# Mutating a minibinder against a bacterial transketolase C-terminal domain-containing protein

The target is a bacterial transketolase C-terminal domain-containing protein.

Target sequence: MPYLHRFYAPCDSASAFIAIRDMAACYGAHIIGIPRDNLPTLAKSDGTAVWGANDAFETVTAVRESEEAGLAILAFGAPAAIAVEASETLSASGIPVDVHVVNALPFDEGQLEALMERYPAGVVTVEDGLIGNAASGLRGFANIVASVPSDTPTDHVGIVDPRIAPAEGHYELWDHFGITTETLIKAVKSLG

Starting binder: QSLAEILRDLLRDLLSKGKELEIFEPGKDGESFTIRALSEEEGNIRFTIRLSSGRTVDATLVRSEDFPNEDFIDALVDDDDDDDDDN

Predicted structure:
């Protein structure tokens, strides 16, 4: 019996369709997280959608990039939109910050390390509890990134225990656990 | 309406009517996949996706109280086997 090959965490409808197509093309066992709430289409800086349904699958998509950024946000799953908002706010204030959206785990060999090495001032992760262990507190995606052998400083924003979430929806959950643009901005500033 | 709600409603409709849904991929001539709902137990809906290549996906749309904001597709994708095992 095959072990889990990929865990997909699409952040909008187009990326979910791409994830399903990629899953179907790969032998093995897979999981795709499917949000129960309505999420906005993730947009490029020119306002057009990051993904269209015919796009090829990428494990990681660069959504905001600049030549001068020494800092990045890595978003896993639905909070990608908050990462983009934080990056735009910080960049407008004179602190350029790139955004990469992680669409699935695991990374290719060396891919995450190479990505982190681009950002010597630091990387902040954001996630909403798709993966993790309530007993460990800050596990899942943040732990994967923090465990990479890299000199890049890291910090994280995210849910530590999805089982204690309020029953009322993503945005109330995110506010309760501090998954907000303001928290991300503070985390990025504390590194840089 | 969330993607999870759209997918769940679709699978329940297919199950109740005993029907398949074929979806053609835009811009990929002749490529399609066929969705067939098999059963539902405790809010989990088993279904298959059969690709025009003959590849099959055995999947379940899972709802768990441990993950309040997400449903999951839990899938096993068979190797390039053309076995049609419609039950």
């Amino acid at each position: 019996m095959p072990y889990l090959h990929r865990f997909y965490a699409p952040c909008d409808s187009a990326s979910a369709f791409i994830a399903i197509r990629d899953m179907a093309a790969c032998y093995g066992a897979h999981i795709i997280g499917i949000p129960r709430d309505n999420l906005p289409t993730l947009a490029k800086s020119d306002g057009t959608a990051v993904w269209g349904a015919n796009d090829a699958f990428e494990t990681v998509t660069a959504v905001r990039e600049s030549e001068e950024a020494g800092l990045a946000i890595l978003a896993f799953g639905a909070p990608a939109a908050i990462a983009v908002e934080a990056s735009e706010t910080l960049s407008a204030s004179g602190i350029p910050v790139d955004v990469h959206v992680v669409n699935a785990l695991p990374f290719d060999e060396g891919q995450l390390e190479a990505l982190m090495e681009r950002y010597p001032a630091g990387v902040v992760t954001v996630e909403d509890g798709l993966i993790g262990n309530a007993a460990s507190g800050l596990r899942g995606f943040a732990n994967i990134v923090a465990s990479v052998p890299s000199d890049t400083p890291t910090d994280h924003v995210g849910i530590v225990d999805p089982r204690i979430a309020p029953a009322e929806g993503h945005y109330e959950l995110w506010d309760h656990f501090g998954i907000t643009t303001e928290t991300l901005i503070k985390a990025v500033k504390s590194l840089g | 309406q969330s993607l999870a709600e759209i997918l769940r409603d679709l699978l329940r409709d297919l199950l109740s009517k005993g029907k398949e849904l074929e979806i053609f991929e835009p811009g990929k001539d002749g490529e399609s996949f066929t969705i067939r709902a098999l059963s539902e137990e405790e809010g989990n809906i088993r279904f298959t996706i059969r690709l025009s290549s003959g590849r099959t996906v055995d999947a379940t749309l899972v709802r768990s109280e441990d993950f309040p904001n997400e449903d999951f597709i839990d899938a096993l994708v068979d190797d390039d086997d053309d076995d049609d095992d419609d039950n």

All structures and binding effects here are computed predictions, not measurements.

## L3A+K28E+D79P

In the binder, helix residue Leu3 touches target Ile34, while loop residues Lys28 and Asp79 lie by target Arg21 and Tyr27. Introduced together, the mutations are a large setback for predicted binding. No reliable pose emerges, so contacts cannot explain why.

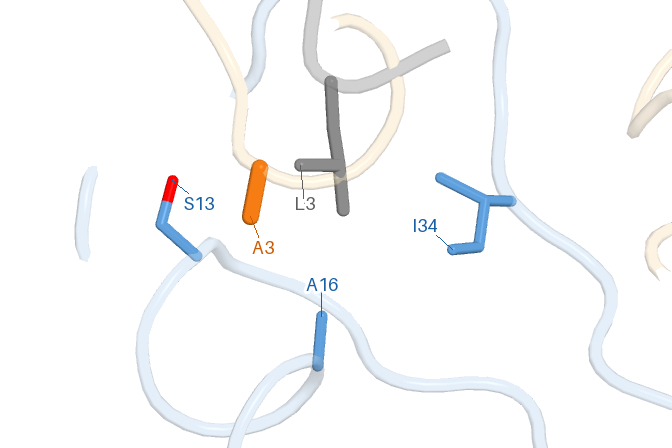
L3A beside target Ser13, Ala16 and Ile34, with the old side chain gray, the new one orange and target residues blue. Dashes in these pictures mark polar contacts in a single prediction; the text follows the consensus of the predictions, so the two can differ.

## E31P+L76Y

Binder loop residue Glu31 has no lasting target contact; Leu76, on strand 5, rests against target Gly28 and Ala29. The pair seems to hurt modelled binding. Tyr76 keeps those neighbours and hydrogen-bonds to target Tyr27, while Pro31 stays unengaged. Nothing in these contacts explains the loss, though proline might strain its loop.

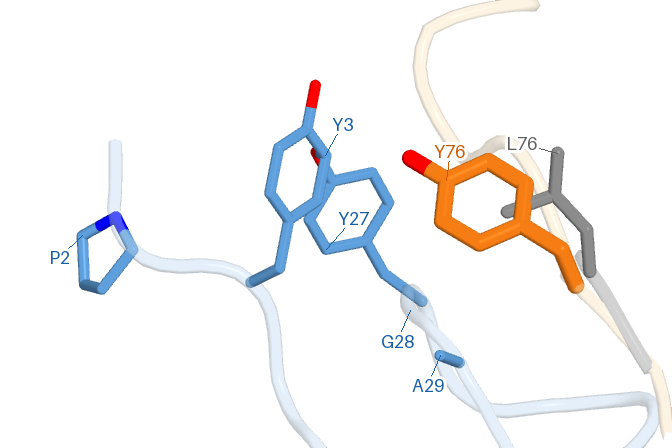
L76Y beside target Tyr27, Gly28 and Ala29.

## A4I+E70K+D71L

Binder Ala4 fits against target Ile34 and Arg36. On strand 5, Glu70 sits near target Asp128, and Asp71 forms a salt bridge with Arg36. Predicted target engagement is sharply reduced, with no dependable pose. Losing the salt bridge or crowding position 4 could be responsible.

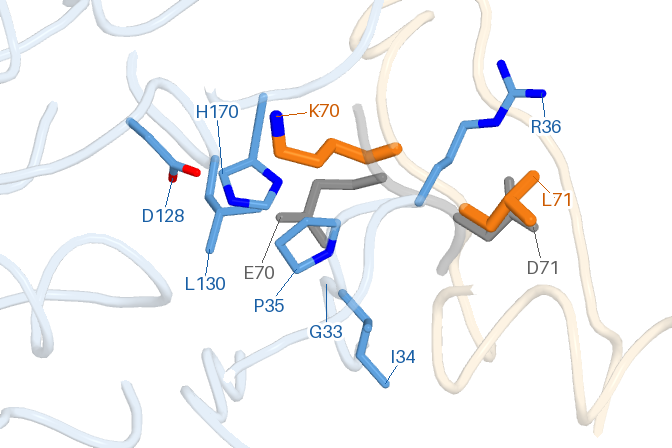
E70K+D71L beside target Ile34, Arg36 and Asp128.

## A75G

Binder Ala75, on strand 5, touches target Met23 and pairs backbones with target His30. The prediction is that this mutant is a much worse binder, and it yields no trustworthy pose. Glycine removes a methyl group and frees the backbone, probably weakening both packing and strand pairing.

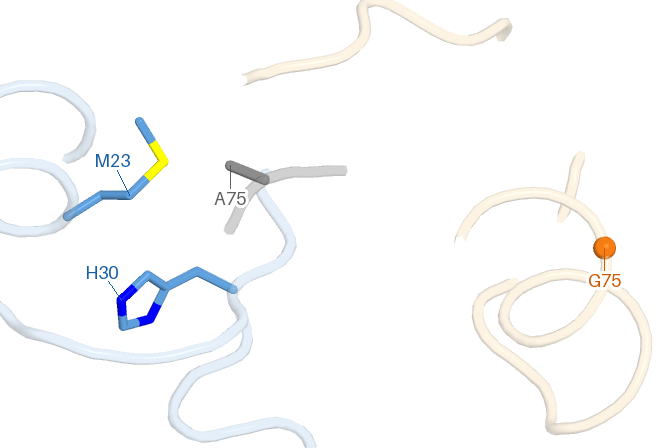
A75G, laid onto the earlier pose, beside target Met23 and His30.

## E31P+A75G

This mutant alters the binder's unengaged Glu31 along with Ala75, the partner of target Met23. Predicted affinity worsens greatly, and the pose is again uncertain. A75G alone suffices for such a loss, and proline offers no rescue.

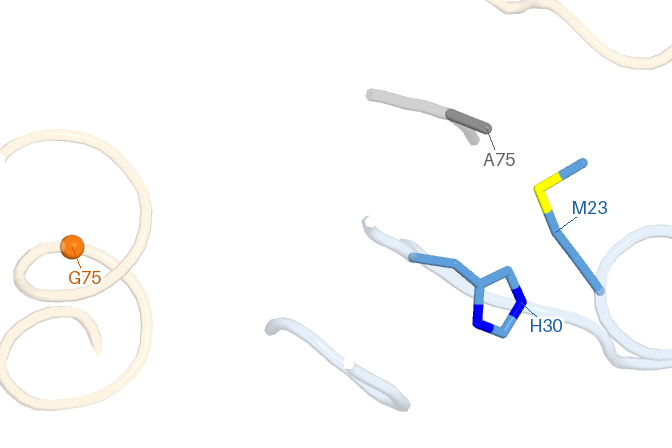
A75G from the double mutant, laid onto the earlier pose, beside target Met23 and His30.

## L3A+I49V+L76Y

Binder Leu3 touches target Ile34, Ile49 on strand 3 grazes target Ile20, and Leu76 meets target Gly28 and Ala29. Binding after these mutations is predicted to improve, and this mutant becomes the incumbent.

Ala3 now meets target Asp12 and Ser13, Val49 reaches target Ala24, and Tyr76 adds target Pro2. Binder Leu7 and Leu10 also gain target Ile20 and Phe17, suggesting that the helix settles better. No single mutation earns the credit, and both L3A and L76Y also appear in losing combinations.

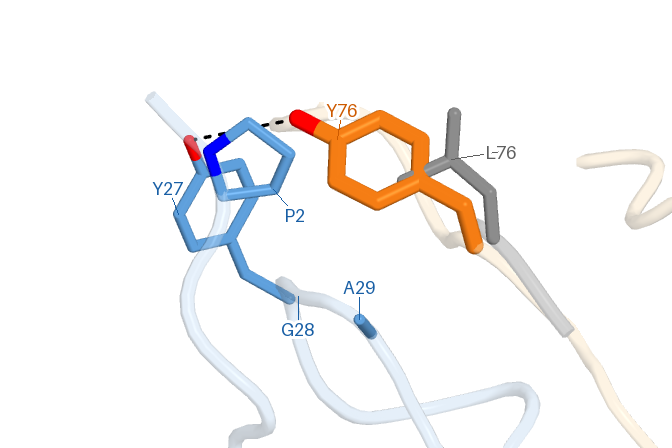
L76Y beside target Pro2, Gly28 and Ala29.

## F72L+V77Y

Binder Phe72, on strand 5, covers target Gly33; Val77, just past the strand, touches target Cys26, Tyr27 and His30. In this binder, the pair is a major setback for computed binding. Leu72 shifts to target Ile31, while Tyr77 keeps its backbone bond to target Gly28 but loses Cys26 and His30. Leucine may cover too little surface, or tyrosine may be too bulky.

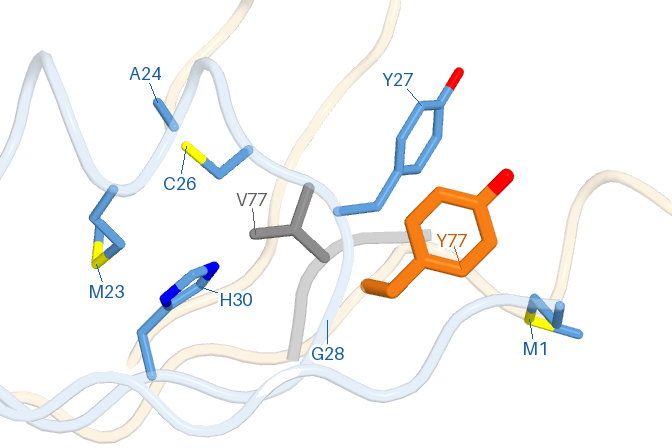
V77Y beside target Cys26, Tyr27, Gly28 and His30.

## L7Q+L10F+F67I

Binder helix residues Leu7 and Leu10 touch target Ile20 and Phe17, and the loop backbone at Phe67 bonds to target Arg36. The trio seems to hurt predicted binding badly. Phe10 and Ile67 keep those contacts, while Gln7 lies against target Ala16, Phe17 and Ile34. Burying a polar amide among these nonpolar residues is one plausible cost.

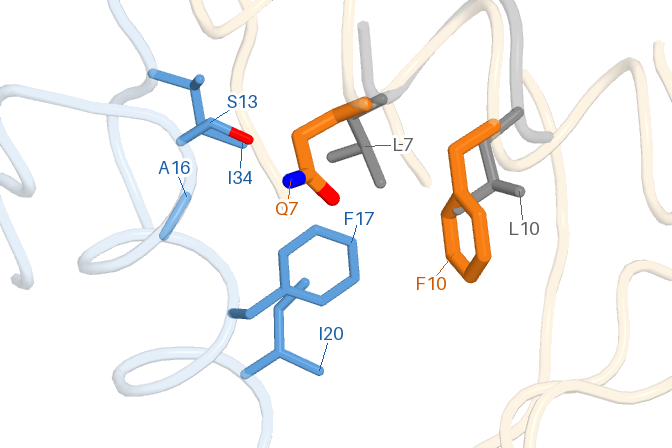
L7Q+L10F beside target Ala16, Phe17, Ile20 and Ile34.

## L7K

Here only binder Leu7, the neighbour of target Ile20, changes. Modelled engagement falls far below the incumbent's, leaving no reliable pose. The hydrophobic patch probably cannot repay the cost of stripping water from a charged lysine.

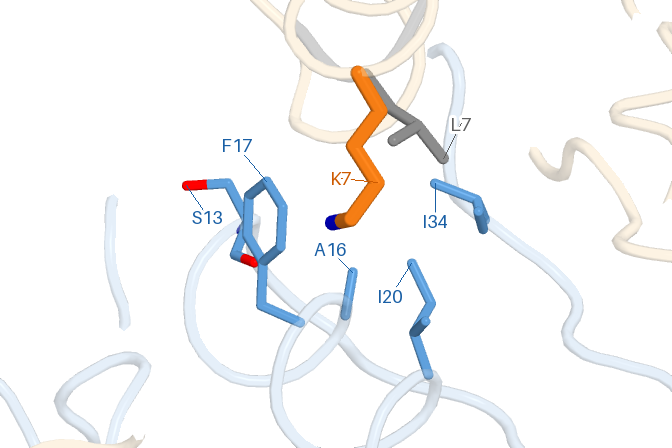
L7K, laid onto the earlier pose, beside target Phe17, Ile20 and Ile34.

## D74H+A75L+Y76T

On binder strand 5, Asp74 brushes target His30 and Ile31, Ala75 touches target Met23, and Tyr76 covers target Pro2, Gly28 and Ala29. This is expected to be a much worse binder. His74 meets Ile31 and Leu75 adds target Ala24, but Thr76 retains only Ala29, and binder Leu7 and Leu10 lose their contacts. Extra bulk on the strand may displace the helix.

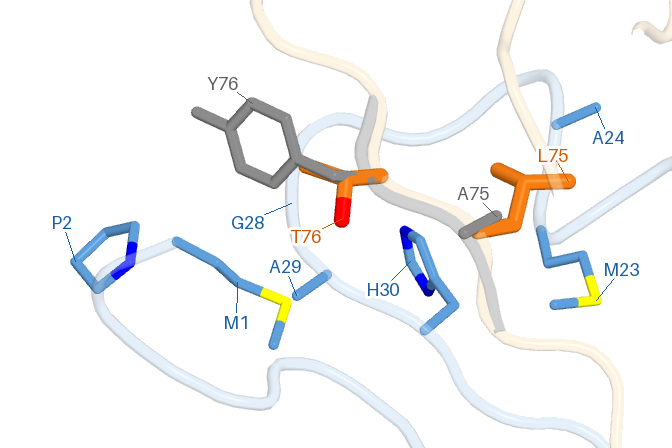
A75L+Y76T beside target Pro2, Met23, Ala24 and Ala29.

## D79P

Binder Asp79, in the loop after strand 5, leans on target Tyr27. Predicted affinity improves, giving a new incumbent. Pro79 only grazes Tyr27, but binder Pro26 gains target Asp55 and Ala56, and Phe72 regains target Ile31. Proline may help by stiffening the loop or removing a charge. The same mutation was in the first mutant, so a losing combination need not condemn its parts.

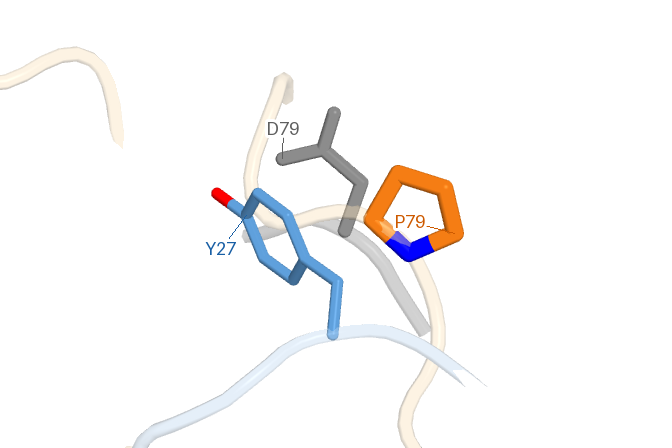
D79P beside target Tyr27.

## F24Q+E70V

Binder Phe24, on strand 1, touches target Asn54; Glu70 lies on target Gly33 and Ile34, near the likewise negative Asp128. Computed binding after the pair is improved, and both mutations are carried forward. Gln24 hardly reaches Asn54, while Val70 adds target Leu130. Valine suits strands and removes the charge repulsion, a likely benefit, although neither mutation is tested alone.

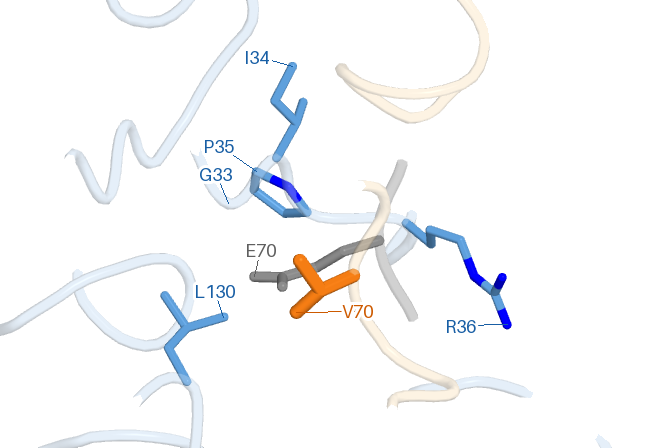
E70V beside target Gly33, Ile34 and Leu130.

## I73M

Binder Ile73, midway along strand 5, nestles among target Ile20, Met23, Ile32 and Ile34. Introducing methionine is a large setback for predicted binding. Met73 keeps the backbone bond to Ile32 but loses Met23, and the binder's N-terminal end sheds contacts. A flexible, unbranched chain probably fills this site poorly.

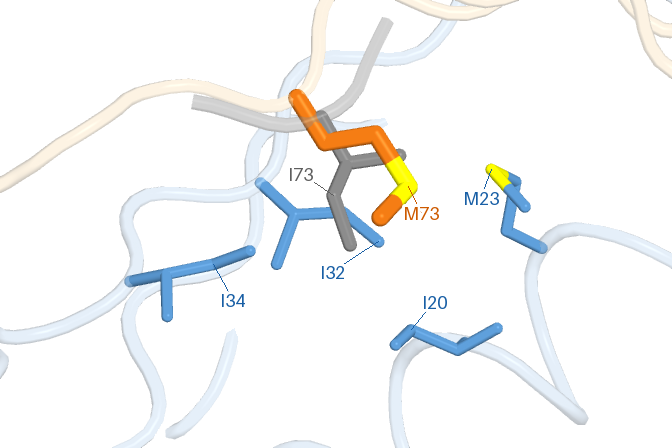
I73M among target Ile20, Met23, Ile32 and Ile34.

## L7V+F67V+N69H

Binder Leu7 touches target Phe17 and Ile20. In the loop before strand 5, Phe67 skims target Arg36, Gly129 and Leu130, and Asn69 touches target Leu173. The trio seems to matter little for modelled binding, so the incumbent stays. Val7 meets target Phe17 and Ile34, the Val67 backbone bonds to Arg36, and His69 trades Leu173 for target His170. These exchanges may balance out, with position 7 remaining hydrophobic.

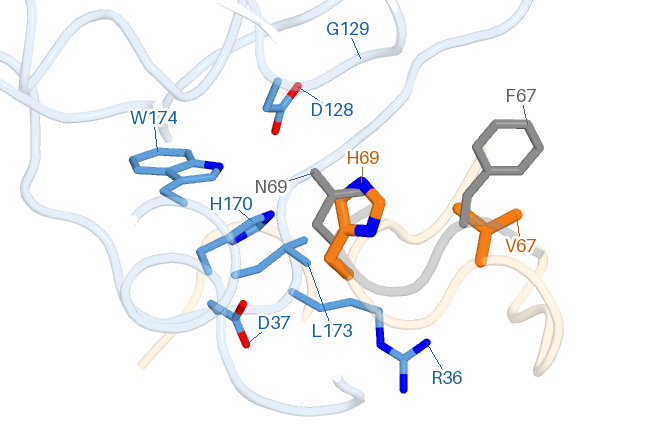
F67V+N69H beside target Arg36, His170 and Leu173.

## I73F

An aromatic ring replaces binder Ile73 amid target Ile20, Met23, Ile32 and Ile34. Predicted engagement is greatly reduced, and no credible pose results. Together with I73M, this suggests that the site needs isoleucine's shape as well as its hydrophobicity.

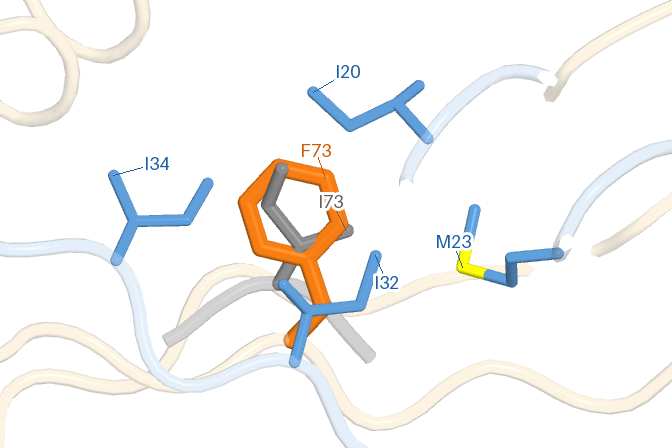
I73F among target Ile20, Met23, Ile32 and Ile34.

## F33Y+F72D+V77G

Binder Phe33, on strand 2, touches target Arg21; Phe72 covers target Phe7, Ile31 and Gly33; Val77 meets target Ala24, Cys26 and Tyr27. This is predicted to be a far worse binder, with no settled pose. A charge on nonpolar surface at 72 and a missing side chain at 77 are both plausible causes.

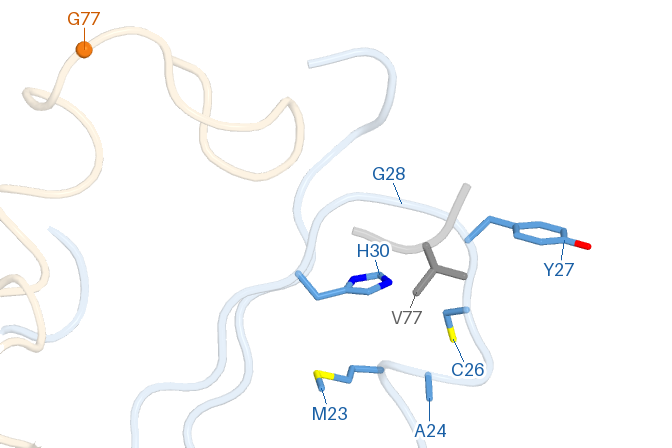
V77G, laid onto the earlier pose, beside target Ala24, Cys26 and Tyr27.

## L3A+F24Q+I49V+E70V+L76Y+D79P

The best design carries these six mutations and is predicted to bind far better than the start, with a confidently modelled interface.

Final binder: QSAAEILRDLLRDLLSKGKELEIQEPGKDGESFTIRALSEEEGNIRFTVRLSSGRTVDATLVRSEDFPNVDFIDAYVDPDDDDDDDN

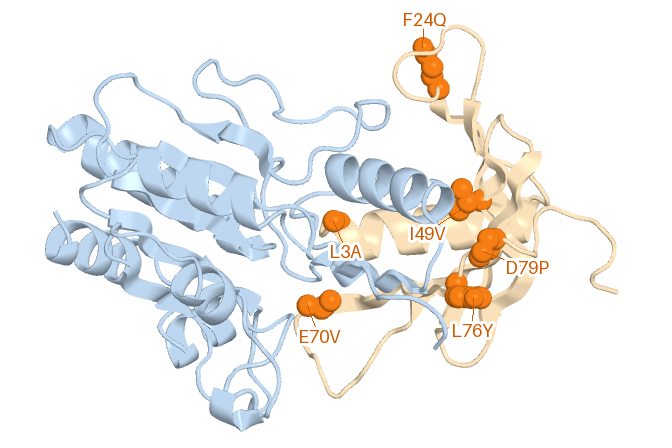
The final complex, with the target pale blue, the binder pale orange and the mutated side chains as orange spheres.

## What this target wants

The predictions favor a binder strand that pairs with the target's backbone, with binder positions 71, 73, 75 and 77 bonding to target Ile34, Ile32, His30 and Gly28. Single mutants support isoleucine over methionine or phenylalanine at 73, and alanine over glycine at 75. Combined mutants suggest keeping aromatic Phe72, compact Val77 and the salt bridge from Asp71 to target Arg36.

On the binder's helix, they favor an aliphatic residue at 7 facing target Phe17 and Ile20. Proline at 79 helps on its own, whereas small Ala3, Gln24, Val49, uncharged Val70 and aromatic Tyr76 are supported only in groups.

The predictions discourage charged or polar side chains on the hydrophobic patches, and either glycine or extra bulk at the strand's snug positions.